# Designing a nanobody against an ADF-H domain-containing protein

The target is an ADF-H domain-containing protein from Pentapetalae: MANAVSGMAVHDECKLKFVELKAKRNYRFIIFKIEDQEVVVERLGNPDETYEEFTESLPANECRYAVYDFDFITDENCQKSKIFFIAWSPDTSKVRSKMVYASSKDRFKRELDGIQVELQATDPSEMSLDIIKGRAL

The starting nanobody, numbered sequentially rather than by an antibody scheme, is: QVQLVESGGGLVQAGGSLRLSCAASGFTRPIHIMYWYRQAPGKEREWVAAILLDEDLTEYADSVKGRFTISRDNAKNTVYLQMNSLKPEDTAVYYCYVEQGRAYWGQGTQVTVSA

Structure prediction before any mutation:
Amino acid sequence: MANAVSGMAVHDECKLKFVELKAKRNYRFIIFKIEDQEVVVERLGNPDETYEEFTESLPANECRYAVYDFDFITDENCQKSKIFFIAWSPDTSKVRSKMVYASSKDRFKRELDGIQVELQATDPSEMSLDIIKGRAL
Amino acid sequence: QVQLVESGGGLVQAGGSLRLSCAASGFTRPIHIMYWYRQAPGKEREWVAAILLDEDLTEYADSVKGRFTISRDNAKNTVYLQMNSLKPEDTAVYYCYVEQGRAYWGQGTQVTVSA
């Protein structure tokens, strides 16, 4: 597929850190930013950081992508996890940024093998813990 | 009440054309960007095109570039998607999408392209 026509390039670190999250479970989340015409890693979340600390890490007026490794217990009392992809596009972000993130998302997701659930969020209520739990179960 | 209403879907043979419309109503502030997404059966919803209404700047997914054209009327709250040279893989429900305080999706319009 021709990446020269649409979508930002993806810095190699994005895939490397995602593979570490998936294989080693050594990050709770990764926040990605488009910077200098490519998607880069902005922040790596420690496994002991809370979901609230993750959502507070998302800027109120700028777009981001994120992955979140959500741990939960099933009704059968089994521990499981699901890897969420979150497209953060707050209403107050610049409209050109919204377009760039929308047009770059599919190319970026192709680099991240193993995403199980995708969410689009424009404010924290669209990615509340209740919503995340509902999508995981 | 905020509404996005898509129309113009239908059944068409490969190589044919369709024009979709999205009428936005009930928004109390200017809309600055409008999007088209589509969702084929069994697939995730994917972005198709967007227009920045203040600048008339457009962008397209690689799979539709050169075949689809997003545009708007002078009233600013209706956006069109002209779909030419349609292929069976364009078969999907097409959605209009706006972000203003929260995400708003239309009900979708079915496009079916027969071989």

All structures and binding effects described here are computed predictions, not experimental measurements.

## The CDR3 and CDR2 loops

The first mutant changes R to H at position 102 in CDR3, where the arginine only grazes target T122 and E126. Predicted affinity is essentially unchanged, so the starting design remains the incumbent, the best design so far. The histidine forms a hydrogen bond to target E126, which apparently offers no more than a positive charge nearby.

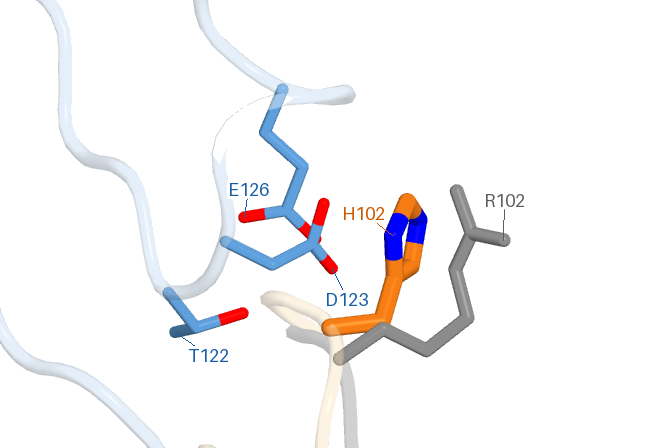
R to H at position 102, with the old side chain in gray, the new one in orange, and target T122, D123 and E126 in blue. Only one of the repeated predictions is pictured each time, with dashes for its possible hydrogen bonds; the description keeps to bonds found in a majority of the models.

In CDR2, binder I51 brushes target M99. Changing I to F at position 51 is predicted to weaken binding greatly, and no reliable bound arrangement emerges. This position usually faces into the nanobody's core, so an aromatic ring may disturb the support beneath the loop.

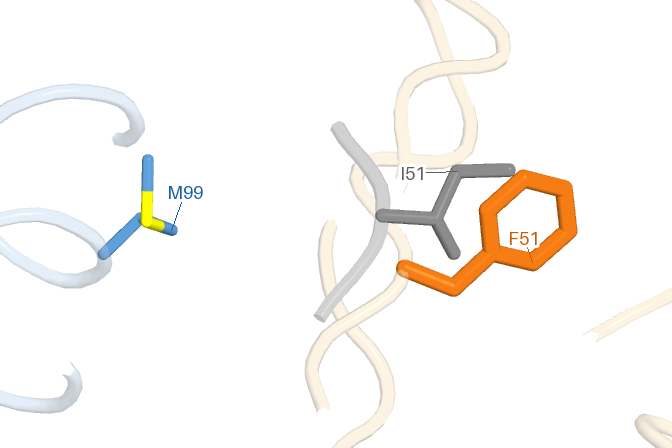
I to F at position 51, near target M99.

The next mutant replaces the same isoleucine beside target M99 with its isomer: I to L at position 51. The modelled interaction gets much weaker, and the complex is again uncertain. Size and hydrophobicity are preserved, which suggests that the branching of isoleucine matters, although its slight target contact cannot explain the result.

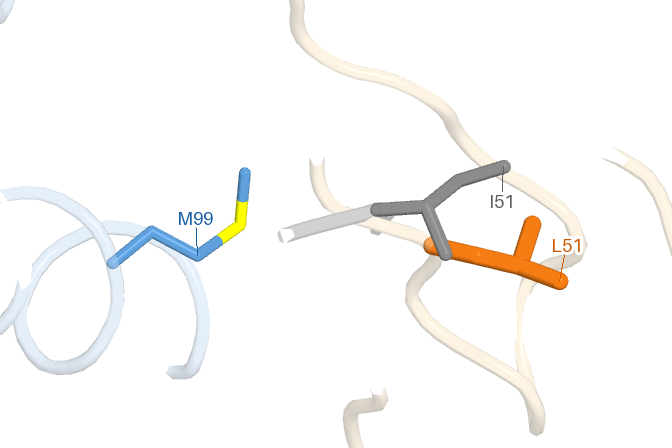
I to L at position 51, near target M99.

Two changes now come together, L to E at position 57 and A to L at position 103. Binder L57 lightly touches target M99, while A103 makes a backbone hydrogen bond to target E126. Predicted affinity increases, and the double mutant becomes the incumbent. Binder E57 takes over a salt bridge to target R96 from binder E55. L103 keeps the backbone bond and lies against target Q120, A121, T122 and E126. The added packing and the relocated charge pair could each help, but their effects cannot be separated.

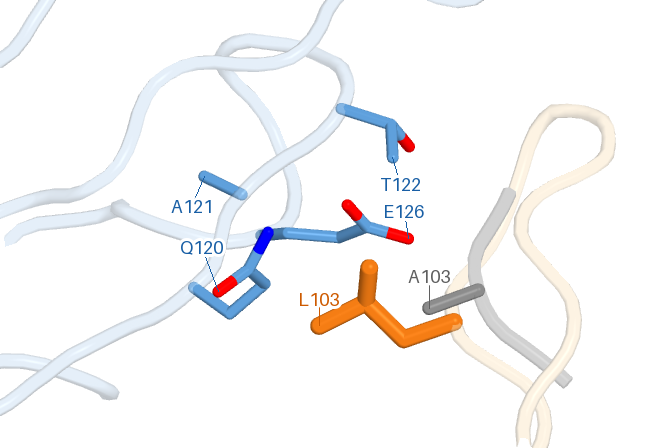
A to L at position 103, with target Q120, A121, T122 and E126.

Binder L52 rests on V95, R96 and M99 of a target helix. With L to Q at position 52, the modelled interaction gets far weaker, and the nanobody cannot be placed with confidence. A polar amide probably suits this greasy patch poorly, since it would give up water without finding good hydrogen-bond partners.

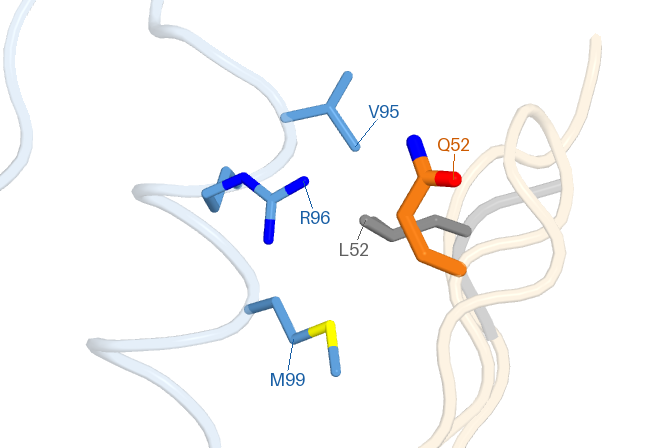
L to Q at position 52, with target V95, R96 and M99.

## CDR1 and the target helix

Farther along that helix, target A102 sits against binder Y35. The change Y to R at position 35 is predicted to weaken binding severely, leaving no dependable model of the complex. Alanine offers a shallow nonpolar surface that a flat ring can cover, and a flexible, charged arginine is probably a poor substitute.

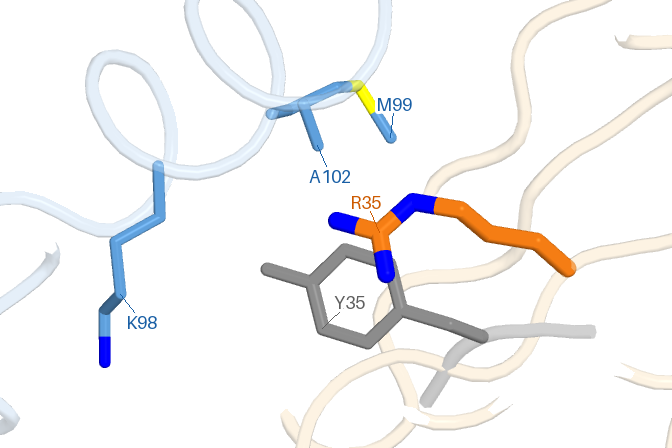
Y to R at position 35, with target K98, M99 and A102.

Next comes I to W at position 33, where the isoleucine nestles among target V95, K98 and M99. Predicted affinity decreases sharply. No trustworthy bound structure results, but a reasonable inference is that tryptophan is too bulky for this space, even though it is also hydrophobic.

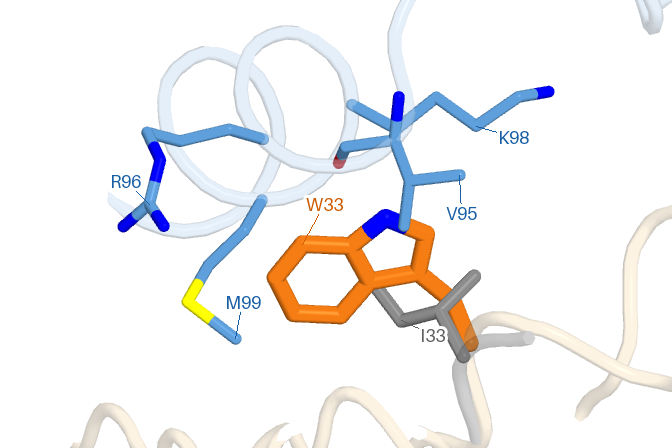
I to W at position 33, with the mutant overlaid on the incumbent's pose beside target V95, R96, K98 and M99.

## Loop contacts from target D91 to A102

In CDR3, binder G101 makes backbone hydrogen bonds to target D91 and T122. Changing G to P at position 101 is predicted to strengthen binding greatly, and the proline is carried forward. It loses those bonds and only skims both residues. Elsewhere, binder Y37 and Y97 come against target Q120, with Y37 adding a hydrogen bond, while binder L103 eases away from target Q120 and T122. Proline restricts the backbone, so it may hold the loop in a shape that suits the target.

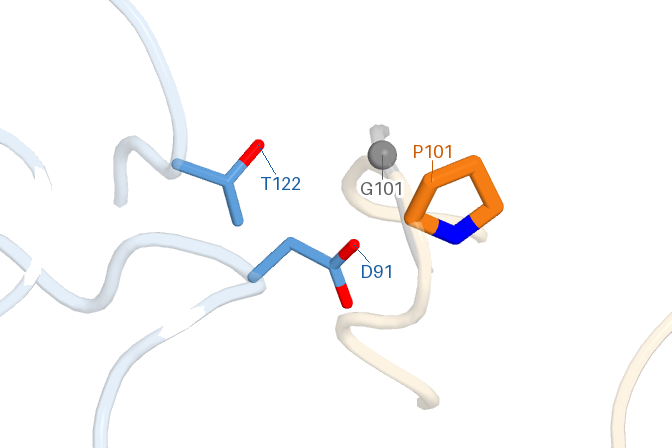
G to P at position 101, with target D91 and T122.

Binder T58 has only marginal contact with target M99. After T to S at position 58, the modelled interaction is about as strong as before, and the incumbent stays. Serine makes the same faint contact, suggesting that the threonine methyl group contributes little.

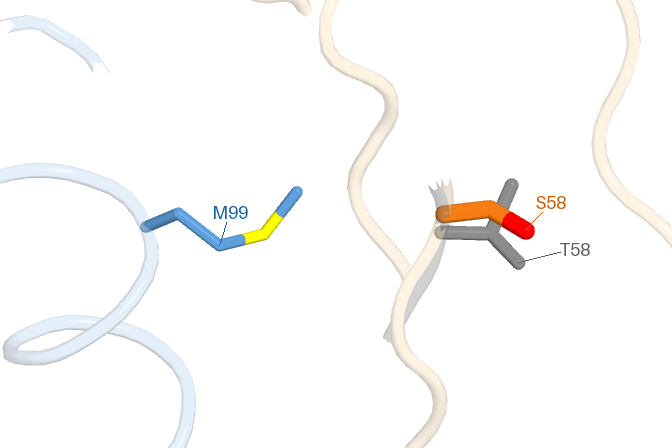
T to S at position 58, near target M99.

The next change is H to N at position 32, where the CDR1 histidine leans on target V95. The modelled interaction gets stronger, making this mutant the incumbent. Asparagine leans on the same valine, so the contacts do not explain the gain. The smaller side chain may simply fit more comfortably.

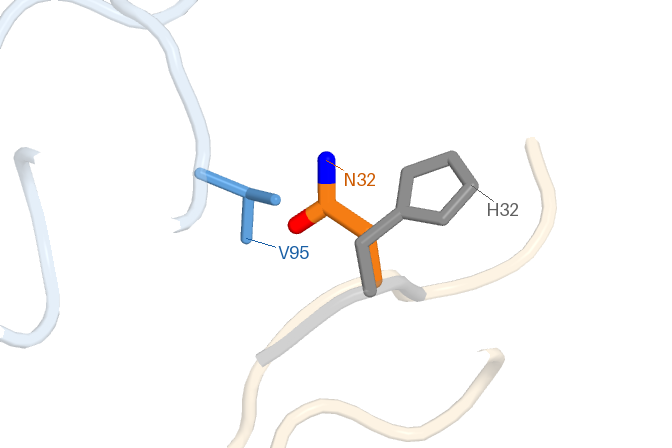
H to N at position 32, beside target V95.

Another mutant alters the tyrosine covering target A102, with Y to L at position 35. Predicted affinity decreases steeply, and the binding geometry becomes uncertain. Taken with the arginine result, this suggests that the site needs the breadth or shape of tyrosine, which a nonpolar side chain alone does not supply.

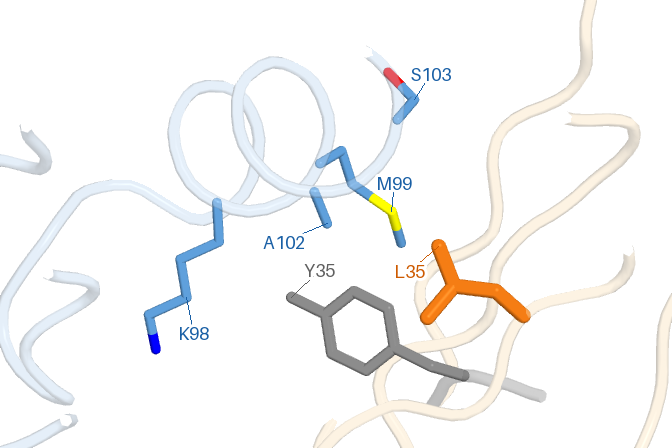
Y to L at position 35, with target K98, M99, A102 and S103.

## Around target E126 and R96

In the incumbent, binder R102 lies against target E126. The change R to Y at position 102 is predicted to weaken binding substantially. The tyrosine contacts target R135 instead, and two other interactions disappear: the hydrogen bond from binder Y97 to target Q120, and the salt bridge from binder E99 to target K98. The ring seems to shift how CDR3 sits, which may explain why it fares differently from the smaller histidine tried earlier.

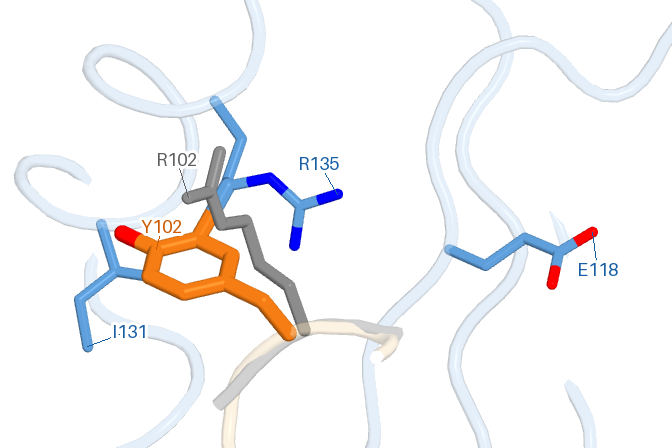
R to Y at position 102, with the old binder overlaid on the new pose near target E118, I131 and R135.

A double mutant combines P to G at position 101 with R to K at position 102. The proline skims target D91 and T122, and the arginine rests on target E126. The modelled interaction gets much weaker. Glycine regains its backbone hydrogen bonds to D91 and T122, while lysine scarcely reaches T122 and E126. Given the earlier gain from proline alone, renewed loop flexibility is a likely cause, though lysine may contribute too.

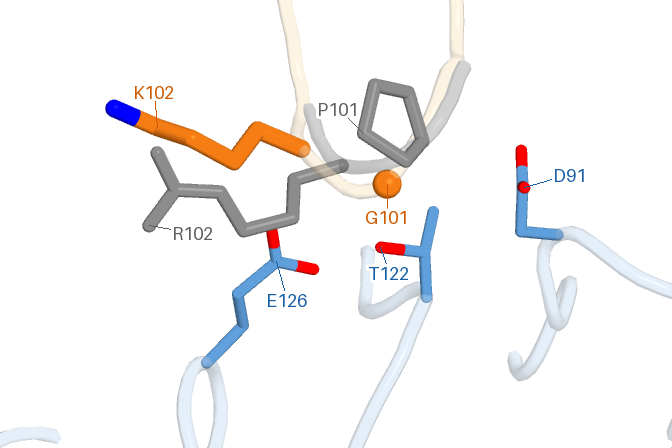
P to G at position 101 and R to K at position 102, with target D91, T122 and E126.

Next, E to M at position 57 accompanies L to D at position 103. Binder E57 pairs with target R96. L103, in this incumbent, contacts target Q120, T122 and E126 and retains its backbone bond to E126. Predicted affinity decreases greatly, with no convincing bound arrangement. Methionine cannot form the salt bridge, and aspartate would put a negative charge beside target E126. Either or both could be responsible.

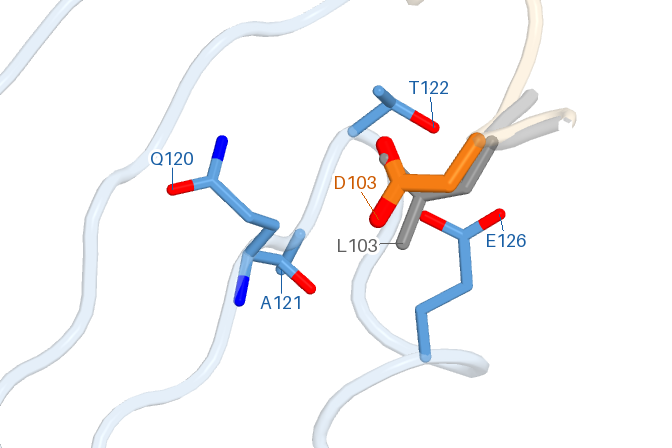
L to D at position 103, with the mutant overlaid on the incumbent's pose beside target Q120, A121, T122 and E126.

Another pair is E to W at position 57 and T to W at position 58, replacing the partner of target R96 and the threonine that brushes target M99. Predicted affinity holds roughly level, so neither change is kept. W57 spreads over target R96, M99 and V100, while W58 hardly meets M99. Binder E55 regains its salt bridge to target R96, and binder E44 and D62 form bridges to target R135 and R110, respectively. Binder E46 also moves clear of the like-charged target D106. These gains may be offset by binder L52 leaving target V95 and binder Y97 losing its bond to target Q120.

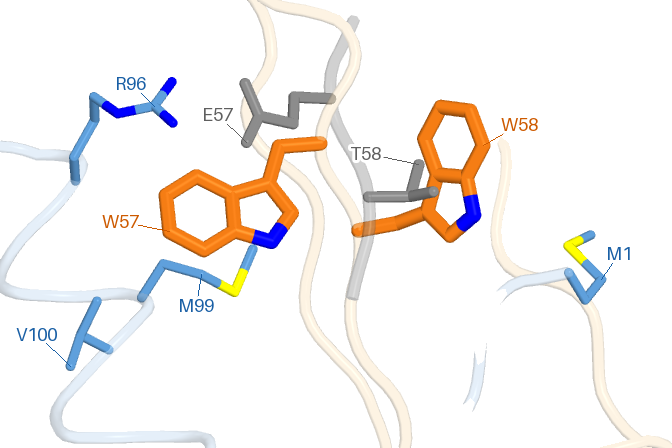
E to W at position 57 and T to W at position 58, with target M1, R96, M99 and V100.

## Beside target D91 and M99

The following mutant carries P to S at position 101, where proline lightly contacts target D91 and T122. The modelled interaction gets far weaker. Serine makes a backbone hydrogen bond to T122, but target K98 loses its packing with binder I33 and its salt bridge with binder E99. The bond from binder Y97 to target Q120 also goes. As with glycine, a local hydrogen bond seems to be worth less than the loop shape that proline imposes.

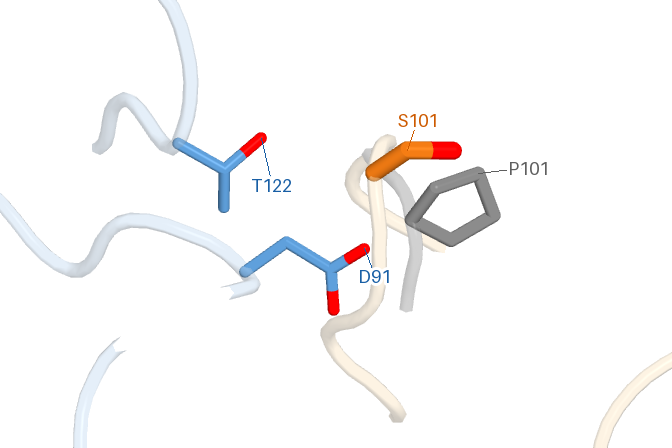
P to S at position 101, with target D91 and T122.

In CDR1 of the incumbent, R29 forms a salt bridge with target D91. Changing R to G at position 29 is predicted to weaken binding greatly. Glycine makes no lasting contact with the target. Loss of the charge pair is the simplest explanation, and a looser loop may add to the cost.

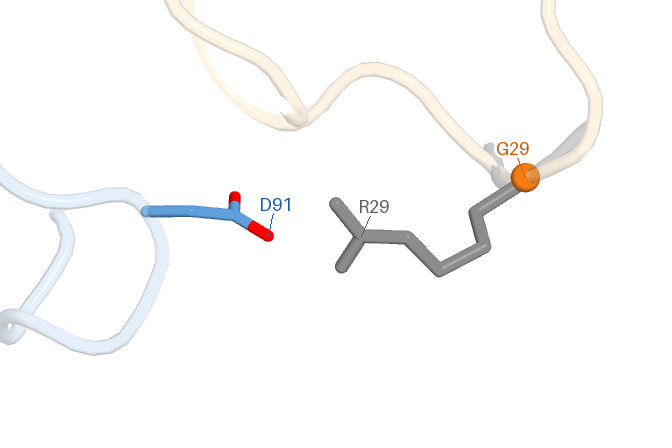
R to G at position 29, beside target D91.

The change T to V at position 58 swaps a hydroxyl for a methyl group on the residue grazing target M99. Predicted affinity stays about the same, and the incumbent is retained. Valine touches M99 just as lightly, consistent with a side chain that plays little part in the interface.

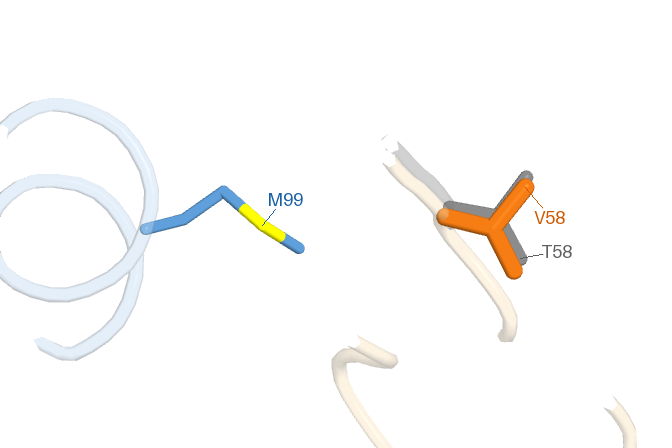
T to V at position 58, near target M99.

## The whole interface

The best design overall carries four changes: H to N at position 32, L to E at position 57, G to P at position 101 and A to L at position 103. Together they are predicted to strengthen binding greatly over the start, and the interface is modelled with confidence.

Its sequence is: QVQLVESGGGLVQAGGSLRLSCAASGFTRPINIMYWYRQAPGKEREWVAAILLDEDETEYADSVKGRFTISRDNAKNTVYLQMNSLKPEDTAVYYCYVEQPRLYWGQGTQVTVSA

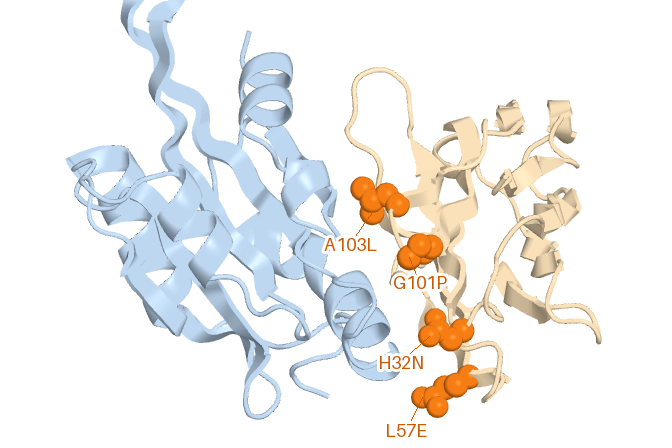
The final complex, with the target in pale blue, the binder in pale orange and the side chains that differ from the start as orange spheres.

The predictions favor a closely fitted, mostly nonpolar surface over target V95, M99 and A102. Binder I33, Y35 and L52 supply it, alongside W47, which is never varied here. Asparagine is preferred to histidine at position 32, and isoleucine at position 51 probably supports CDR2 from behind.

Around this patch, the favored design pairs binder R29 with target D91, E57 with target R96, and E99 with target K98, although E99 is untested and E57 is never changed alone. In CDR3, the predictions favor proline at position 101, apparently for its rigidity, followed by arginine and leucine lying against target E126. Position 58 is permissive, accepting serine, valine and, together with W57, tryptophan.

The predictions argue against tryptophan at binder position 33, arginine or leucine at 35, phenylalanine or leucine at 51, a polar amide at 52, glycine at 29, glycine or serine at 101, and tyrosine at 102. An acidic residue at 103 is also suspect, though that evidence comes only from a double mutant.